Engineer: The target is a bacterial acylphosphatase: MAEVAFEVLVTGRVQGVWFRQSTCDQARVEGVLGWVRNLPDGNVAAWLQGEDAAVERLHDWLHSGPPQARVDEVRAQARRPDPDLESFEIRD

The starting nanobody, numbered sequentially along its chain, is: QLQLVESGGGLVQAGGSMRLSCAASGTYIFYSMGWHRQAPGKQRELVAKIKGDTTRYDDSVKGRFTISRDNTKNTVYLQMNSLKVEDTAVYYCAAILDIPELRTYWGQGTQVTVSS

Predicted complex (target, then binder):
């Protein structure tokens, strides 16, 4: 099975709207590894790693986010998988 | 300058059918194309997407909606059958380019209204 990794930037009104926790919940449902964090500029960054289809589903979900978010843009850059990841975590 | 132009929306009675089209300007190679919808007071949600030969659908539309692509014209279609009142929404075409990173581009939206 191919494993993929993406470093993702999410823009919009995405902080203060439960975005990180909701992403973590979705990632755990999909079996995606990585992390999500708030950036100083108001954006959210994430690392999505796992099976191609699962990462795709989480990437799709990020275009909506939780109910109070307004997602303007999702940009994703392919990266080499990090072999040390074992979970999906919220980071500060 | 990528532009996505939706067409085919309008008013339809429940149980009816409608076909949406989305034409992309220029000669781009898309990572994927798809349709999202936004009902009043709700978030925009994925309805259907096509990536290569693979299609994926929201559970609420499986068996009723079909996404397809005309590779020669960078056009994606959404055939909507057995329409329900809850399918009423603005439908947005979405396309993802990988130049140099994955970015999603949106059309202006087309209204679909299903009356009982």
């Amino acid at each position: 099975m191919a494993e993929v990794a993406f470093e993702v930037l999410v823009t919009g009104r995405v902080q203060g709207v439960w975005f990180r926790q909701s992403t973590c919940d979705q990632a755990r449902v999909e079996g995606v590894l990585g992390w999500v964090r708030n950036l100083p500029d108001g954006n959210v960054a994430a690392w999505l790693q796992g099976e191609d289809a699962a990462v795709e589903r989480l990437h799709d979900w990020l275009h909506s986010g939780p109910p109070q978010a307004r997602v303007d843009e999702v940009r994703a850059q392919a990266r080499r998988p990090d072999p040390d990841l074992e979970s999906f975590e919220i980071r500060d | 300058q990528l532009q996505l132009v939706e067409s085919g929306g309008g008013l339809v009675q429940a149980g009816g059918s409608m076909r949406l089209s989305c034409a992309a300007s220029g000669t781009y190679i898309f990572y994927s194309m798809g349709w999202h919808r936004q009902a009043p007071g709700k978030q925009r949600e994925l309805v259907a997407k096509i990536k290569g030969d693979t299609t994926r659908y929201d559970d609420s539309v499986k068996g009723r909606f079909t996404i397809s692509r005309d590779n020669t014209k960078n056009t994606v279609y959404l055939q909507m059958n057995s329409l329900k009142v809850e399918d009423t929404a603005v439908y947005y075409c979405a396309a993802i380019l990988d130049i140099p990173e994955l970015r999603t581009y949106w059309g202006q939206g087309t209204q679909v209204t299903v009356s009982s």

Analyst: Every gain, loss or unchanged result here, like every structure, is computed rather than measured.

Engineer: The first trial is Lys51→Arg in the binder's CDR2, where lysine forms salt bridges with target Asp52 and Glu56. What happens?

Analyst: Predicted affinity is higher, and this becomes the parent sequence for the next swap. Arginine keeps both salt bridges. Its broader charged group may span the two helical acids more comfortably.

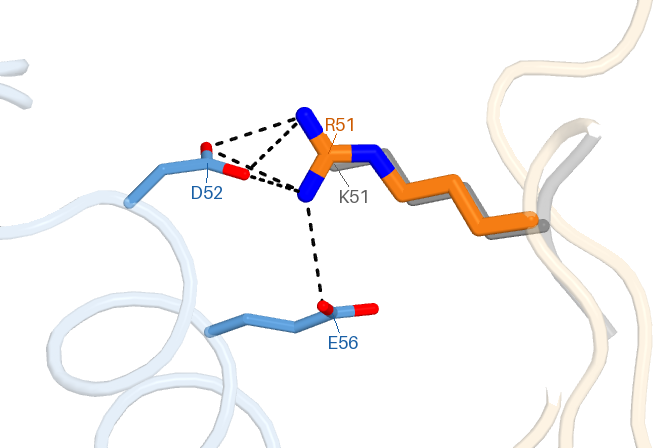
Lys51→Arg beside target Asp52 and Glu56, with the old side chain gray, the new one orange and target residues blue. Here and below, any dashes link polar atoms that lie close in one sampled model; the description keeps to bonds found in a majority of the models.

Engineer: What about Ile29→Asp in CDR1 with Asp98→Asn in CDR3? Neither old residue steadily touches the target.

Analyst: The pair ranks higher, and both swaps join the parent sequence. The new residues make no steady contact either, so the contacts don't explain the gain, and neither swap can be credited alone.

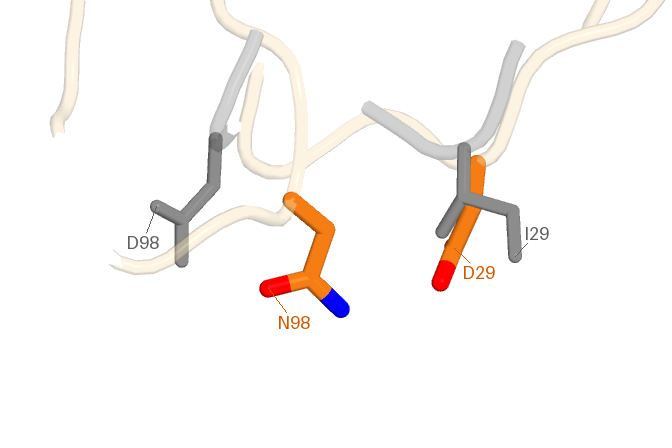
Ile29→Asp and Asp98→Asn, with no target residue near enough to draw.

Engineer: And Asp53→Ala, at a CDR2 position with no lasting target contact?

Analyst: Computed binding is about the same, so the parent sequence keeps its aspartate. Alanine also finds no partner, and binder Arg51 stops resting against target Glu56, apparently at little cost.

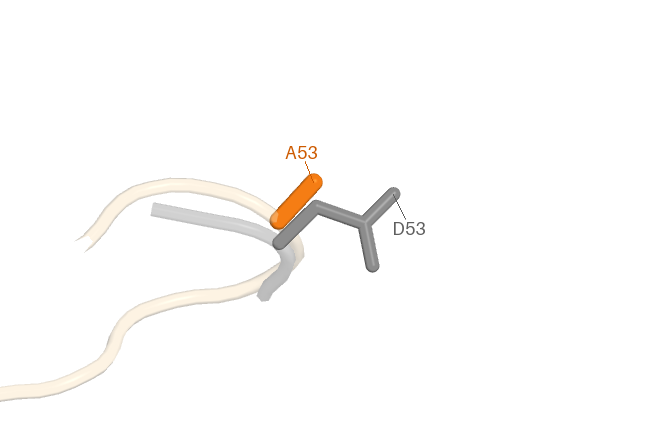
Asp53→Ala, with no target residue close enough to show.

Engineer: Next come Tyr31→Arg and Leu102→Ile. The CDR1 tyrosine grazes target Asp52. The CDR3 leucine lies against target Phe6 and shares a backbone hydrogen bond with Ala76.

Analyst: Predicted affinity is far lower, and both are dropped. Arginine forms salt bridges with target Asp52 and Glu56, while isoleucine keeps leucine's contacts and adds target His59. Other contacts appear, but binder Leu46 leaves target Asp60. The binder may sit less well overall, though the contacts don't explain so large a fall.

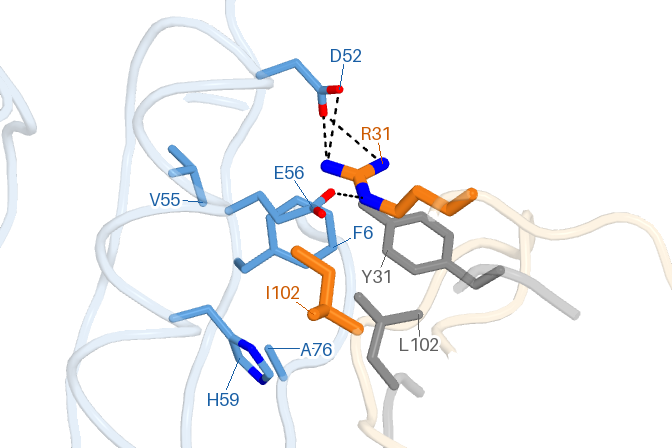
Leu102→Ile and Tyr31→Arg with target Phe6, Asp52, Glu56, His59 and Ala76.

Engineer: How do Pro100→Gln and Glu101→Ile fare in CDR3? Proline's backbone hydrogen-bonds to that of target Ala78, and glutamate brushes target Arg75, Ala76 and Gln77.

Analyst: They rank lower and aren't kept. Both new residues touch the target only lightly, and the bond to Ala78 is gone. Proline's rigid ring may help hold the loop against that strand.

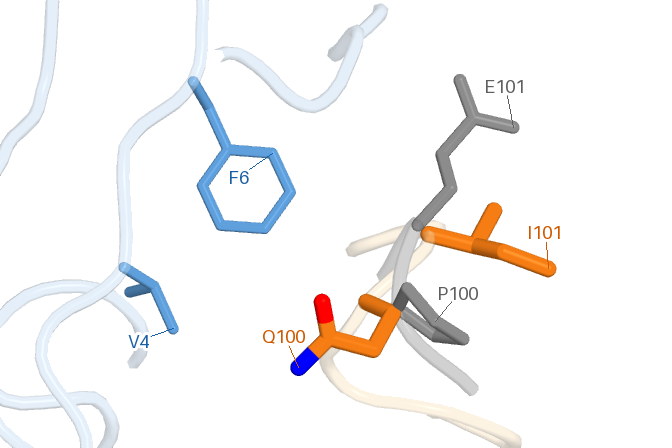
Pro100→Gln and Glu101→Ile near target Val4 and Phe6, with the old binder laid onto the new pose.

Engineer: What does Arg51→His do? The arginine pairs with target Asp52 and Glu56 and leans on the latter.

Analyst: Computed binding goes down sharply, so arginine stays. No reliable pose emerges. Histidine is shorter than lysine or arginine and mostly uncharged, which suggests these acids need a long, positive partner.

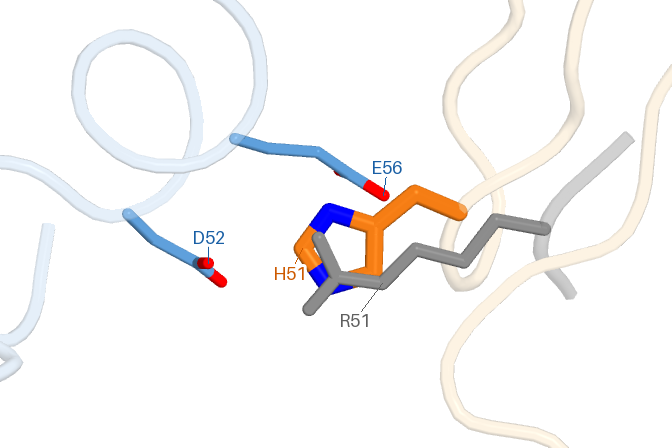
Arg51→His with target Asp52 and Glu56.

Engineer: Then Glu101→Asp with Arg103→Lys? The glutamate skims the target strand. The CDR3 arginine forms a salt bridge with target Glu73 and lies against the like-charged Arg75.

Analyst: That variant ranks far lower and is set aside. Aspartate pairs with target Arg75, and lysine retains the Glu73 bridge, but binder Gln43 loses its hydrogen bond to the backbone of target Ala69. Preserving charge evidently isn't enough, although the size of the loss is unexplained.

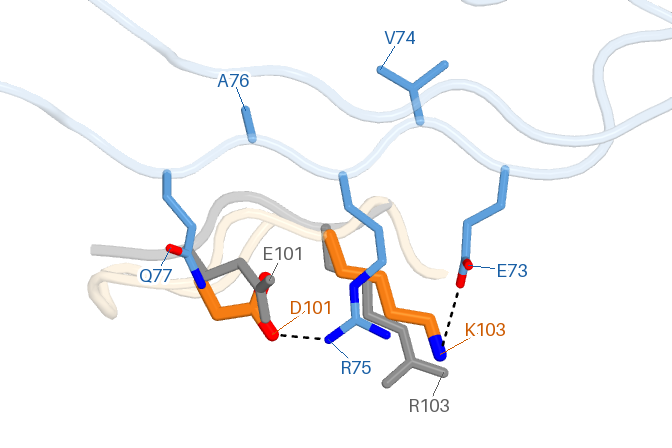
Arg103→Lys and Glu101→Asp along target Glu73 through Gln77.

Engineer: Consider Tyr31→Glu and Arg56→Thr. The tyrosine just reaches target Asp52, while the CDR2 arginine lies along target Arg57 and forms a salt bridge with Asp60.

Analyst: Predicted affinity is much lower, leaving the parent sequence unchanged. The binder can't be placed with confidence. Adding an acid and removing a positive charge probably suits this acidic helix poorly.

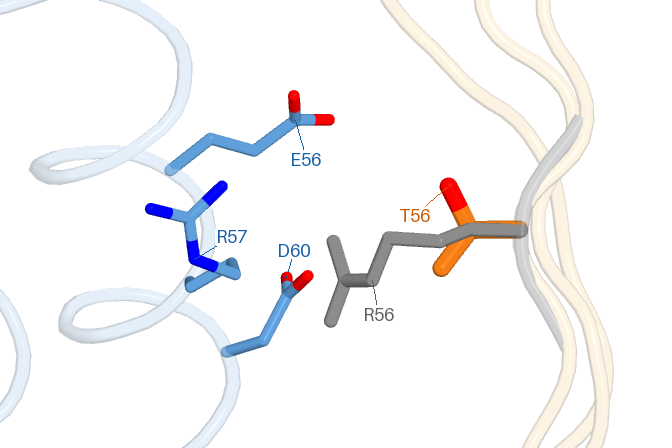
Arg56→Thr near target Glu56, Arg57 and Asp60, with the variant laid onto the earlier pose.

Engineer: And Tyr31→His with Arg56→Glu, starting from those same contacts?

Analyst: Computed binding goes down steeply, and neither is kept. Histidine hydrogen-bonds to target Asp52 and Glu56, and glutamate pairs with target Arg57. However, target Asp60 loses its bridge to binder position 56 and its packing with binder Leu46 and Lys49. The new bonds seem a poor trade for that cluster.

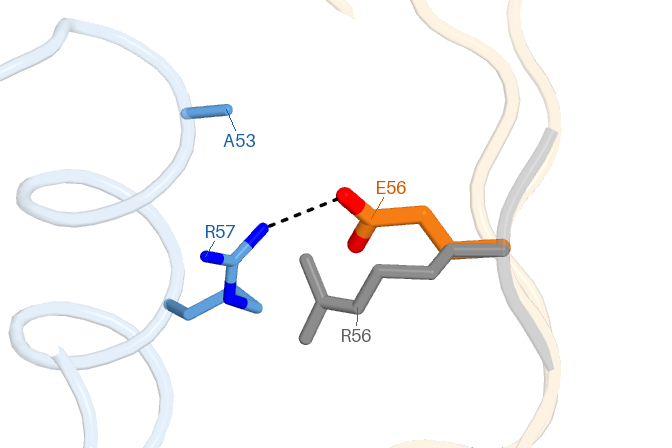
Arg56→Glu near target Ala53 and Arg57, with the old binder laid onto the new pose.

Engineer: What about Arg103→Trp alone, replacing the arginine that pairs with target Glu73 and rests on Arg75?

Analyst: It ranks lower, so the parent sequence stands. Tryptophan lies against both residues without the salt bridge, while binder Glu101 gains one with target Arg75. The bulky ring may fit too poorly to make that exchange worthwhile.

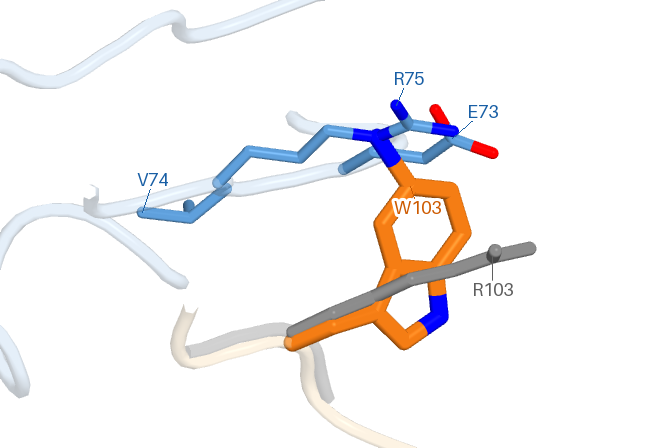
Arg103→Trp with target Glu73, Val74 and Arg75.

Engineer: Next are Leu102→Tyr and Thr104→Gly. Leucine contacts target Phe6 and Ala76, and threonine sits against target His63 and hydrogen-bonds to it.

Analyst: Predicted affinity is far lower, and both are discarded. There is no dependable pose to inspect. Glycine has no side chain to offer the histidine, and tyrosine may crowd leucine's site, so either could be responsible.

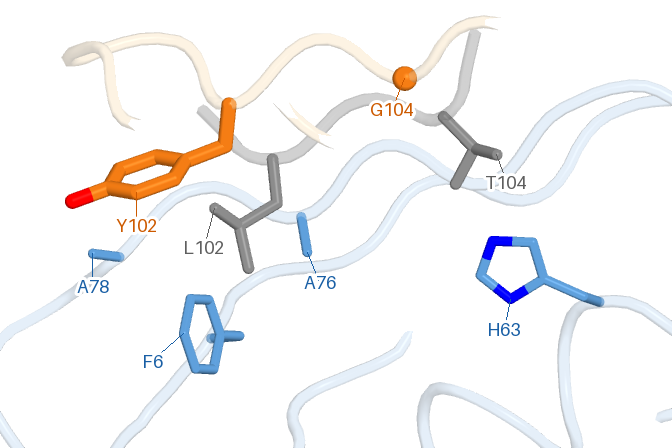
Leu102→Tyr and Thr104→Gly near target Phe6, His63, Ala76 and Ala78, with the variant laid onto the earlier pose.

Engineer: How about Arg51→Tyr and Arg56→Trp? Between them, these arginines pair with target Asp52, Glu56 and Asp60.

Analyst: The variant ranks much lower, so both arginines remain. Its placement is uncertain, but neutral aromatic rings presumably can't replace positive charges facing a row of acids.

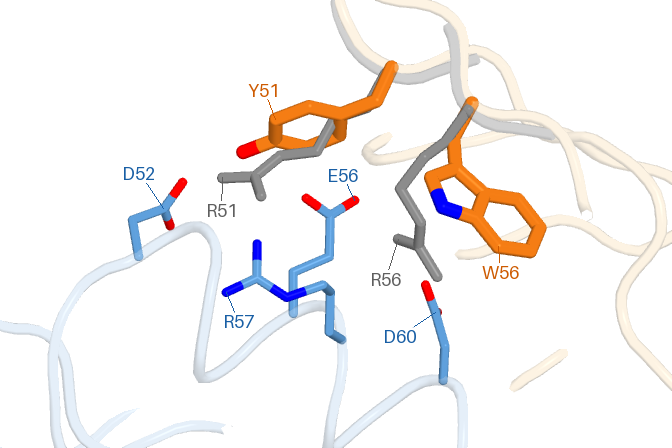
Arg51→Tyr and Arg56→Trp near target Asp52, Glu56, Arg57 and Asp60, with the variant laid onto the earlier pose.

Engineer: And Arg56→His with Arg103→Trp, where the old salt bridges go to target Asp60 and Glu73, respectively?

Analyst: Computed binding goes down a long way, and the pair is dropped. No convincing pose is found. Tryptophan alone costs less, which suggests that losing binder Arg56 adds its own penalty.

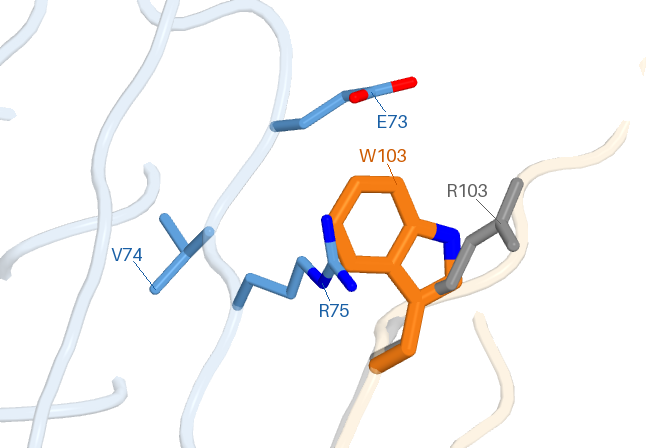
Arg103→Trp beside target Glu73, Val74 and Arg75.

Engineer: What follows from Arg56→Ser and Pro100→Leu? The arginine contacts target Arg57 and Asp60, and the proline bonds to target Ala78 through its backbone.

Analyst: Predicted affinity is much lower, and neither carries forward. The pose shifts, with serine making no steady contact and leucine only grazing target Phe6 and Ala78. CDR1 gains hydrogen bonds, but binder Leu102 loses its backbone bond to target Ala76. The swaps seem to disturb both the helix and strand contacts.

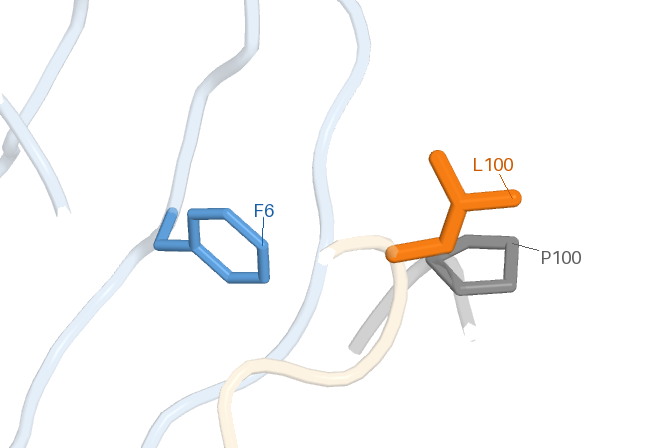
Pro100→Leu near target Phe6, with the old binder laid onto the new pose.

Engineer: Now Ile99→Thr and Arg103→Val. The CDR3 isoleucine has no steady partner, and the arginine pairs with target Glu73 beside Arg75.

Analyst: Computed binding goes up, and both swaps enter the parent sequence. Threonine makes no steady contact. Valine nestles against target Glu73 and Arg75, and binder Glu101 gains a salt bridge with Arg75. Tryptophan allows that bridge too, so valine may help by removing charge repulsion without adding bulk. Its share can't be separated from threonine's.

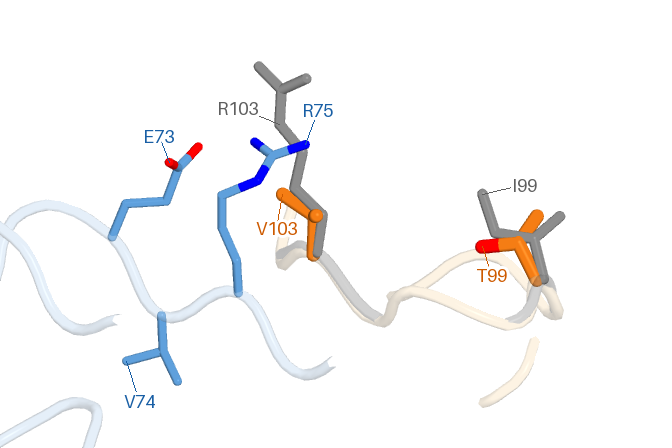
Arg103→Val and Ile99→Thr with target Glu73, Val74 and Arg75.

Engineer: What about Pro100→Ile and Val103→Tyr? Proline has its backbone bond to target Ala78, and valine touches target Glu73 and Arg75.

Analyst: This ranks lower and isn't adopted. Tyrosine keeps the packing and hydrogen-bonds to target Glu73, but isoleucine only brushes the strand, without the Ala78 bond. Binder Gln43 also loses its bond to target Ala69. A looser loop, a bulky ring or both may be the cause.

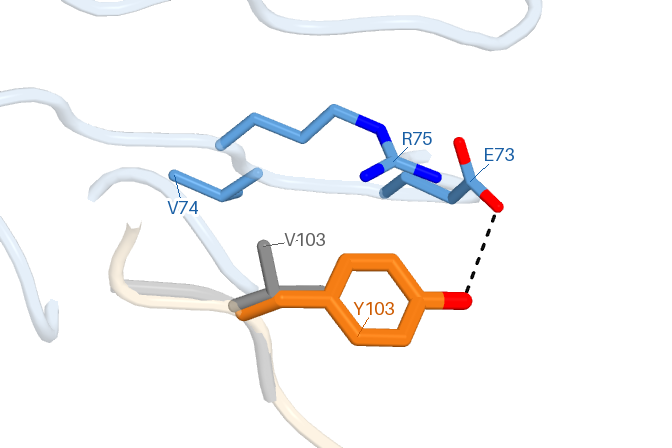
Val103→Tyr with target Glu73, Val74 and Arg75.

Engineer: And Ile96→Val with Leu102→Arg? The CDR3 isoleucine lightly touches target His59, while leucine meets target Phe6 and Ala76.

Analyst: Predicted affinity is far lower, so the parent sequence holds. With no trustworthy pose, the cause is uncertain, but a long, charged side chain plausibly disrupts the hydrophobic contact with target Phe6.

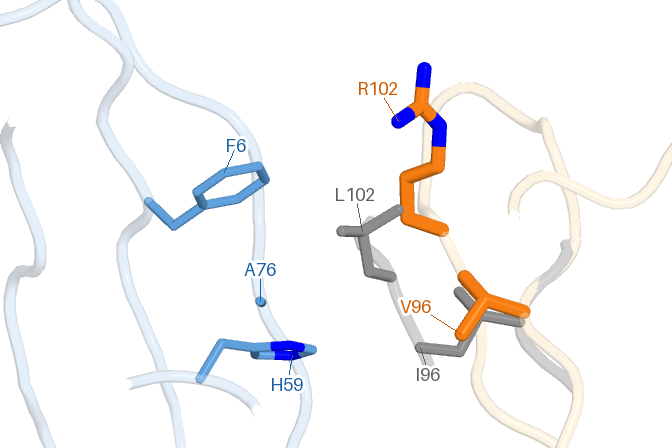
Leu102→Arg and Ile96→Val near target Phe6, His59 and Ala76, with the variant laid onto the earlier pose.

Engineer: Which design ranks highest overall?

Analyst: The one carrying Ile29→Asp, Lys51→Arg, Asp98→Asn, Ile99→Thr and Arg103→Val. It ranks far higher than the start, and its interface is predicted with confidence: QLQLVESGGGLVQAGGSMRLSCAASGTYDFYSMGWHRQAPGKQRELVAKIRGDTTRYDDSVKGRFTISRDNTKNTVYLQMNSLKVEDTAVYYCAAILNTPELVTYWGQGTQVTVSS

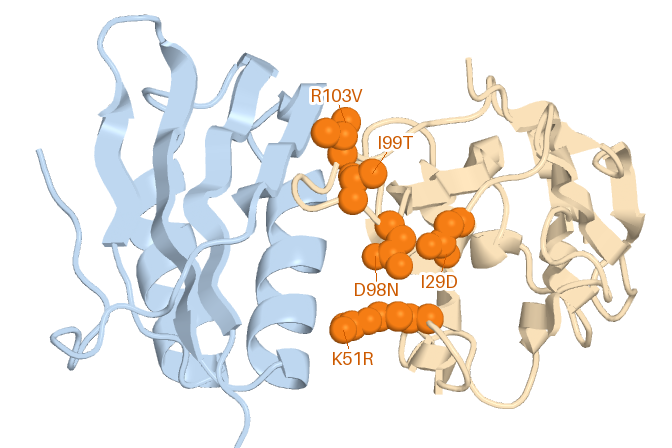
The final complex, with the target pale blue, the binder pale orange and side chains that differ from the start as orange spheres.

Engineer: What does this target want from a binder?

Analyst: The predictions favor long, positive side chains at binder Lys49, Arg51 and Arg56, facing the target's helical Asp52, Glu56 and Asp60. In the framework, Leu46 rests on target Asp60, while Gln43 and Arg44 hydrogen-bond to the target stretch from Ser64 to Ala69.

In CDR3, they favor Pro100 and Leu102 pairing with the backbone of target Ala78 and Ala76, with leucine against target Phe6. Binder Glu101 supplies an acid for target Arg75, Val103 a compact neutral neighbor, and Thr104 a hydrogen bond to target His63.

They disfavor removing CDR2's positive charges or putting large rings at binder position 103. Variants replacing binder Tyr31, Pro100 or Leu102 also rank lower, though always alongside another swap. Extra polar contacts tend not to pay when existing packing or backbone bonds are lost.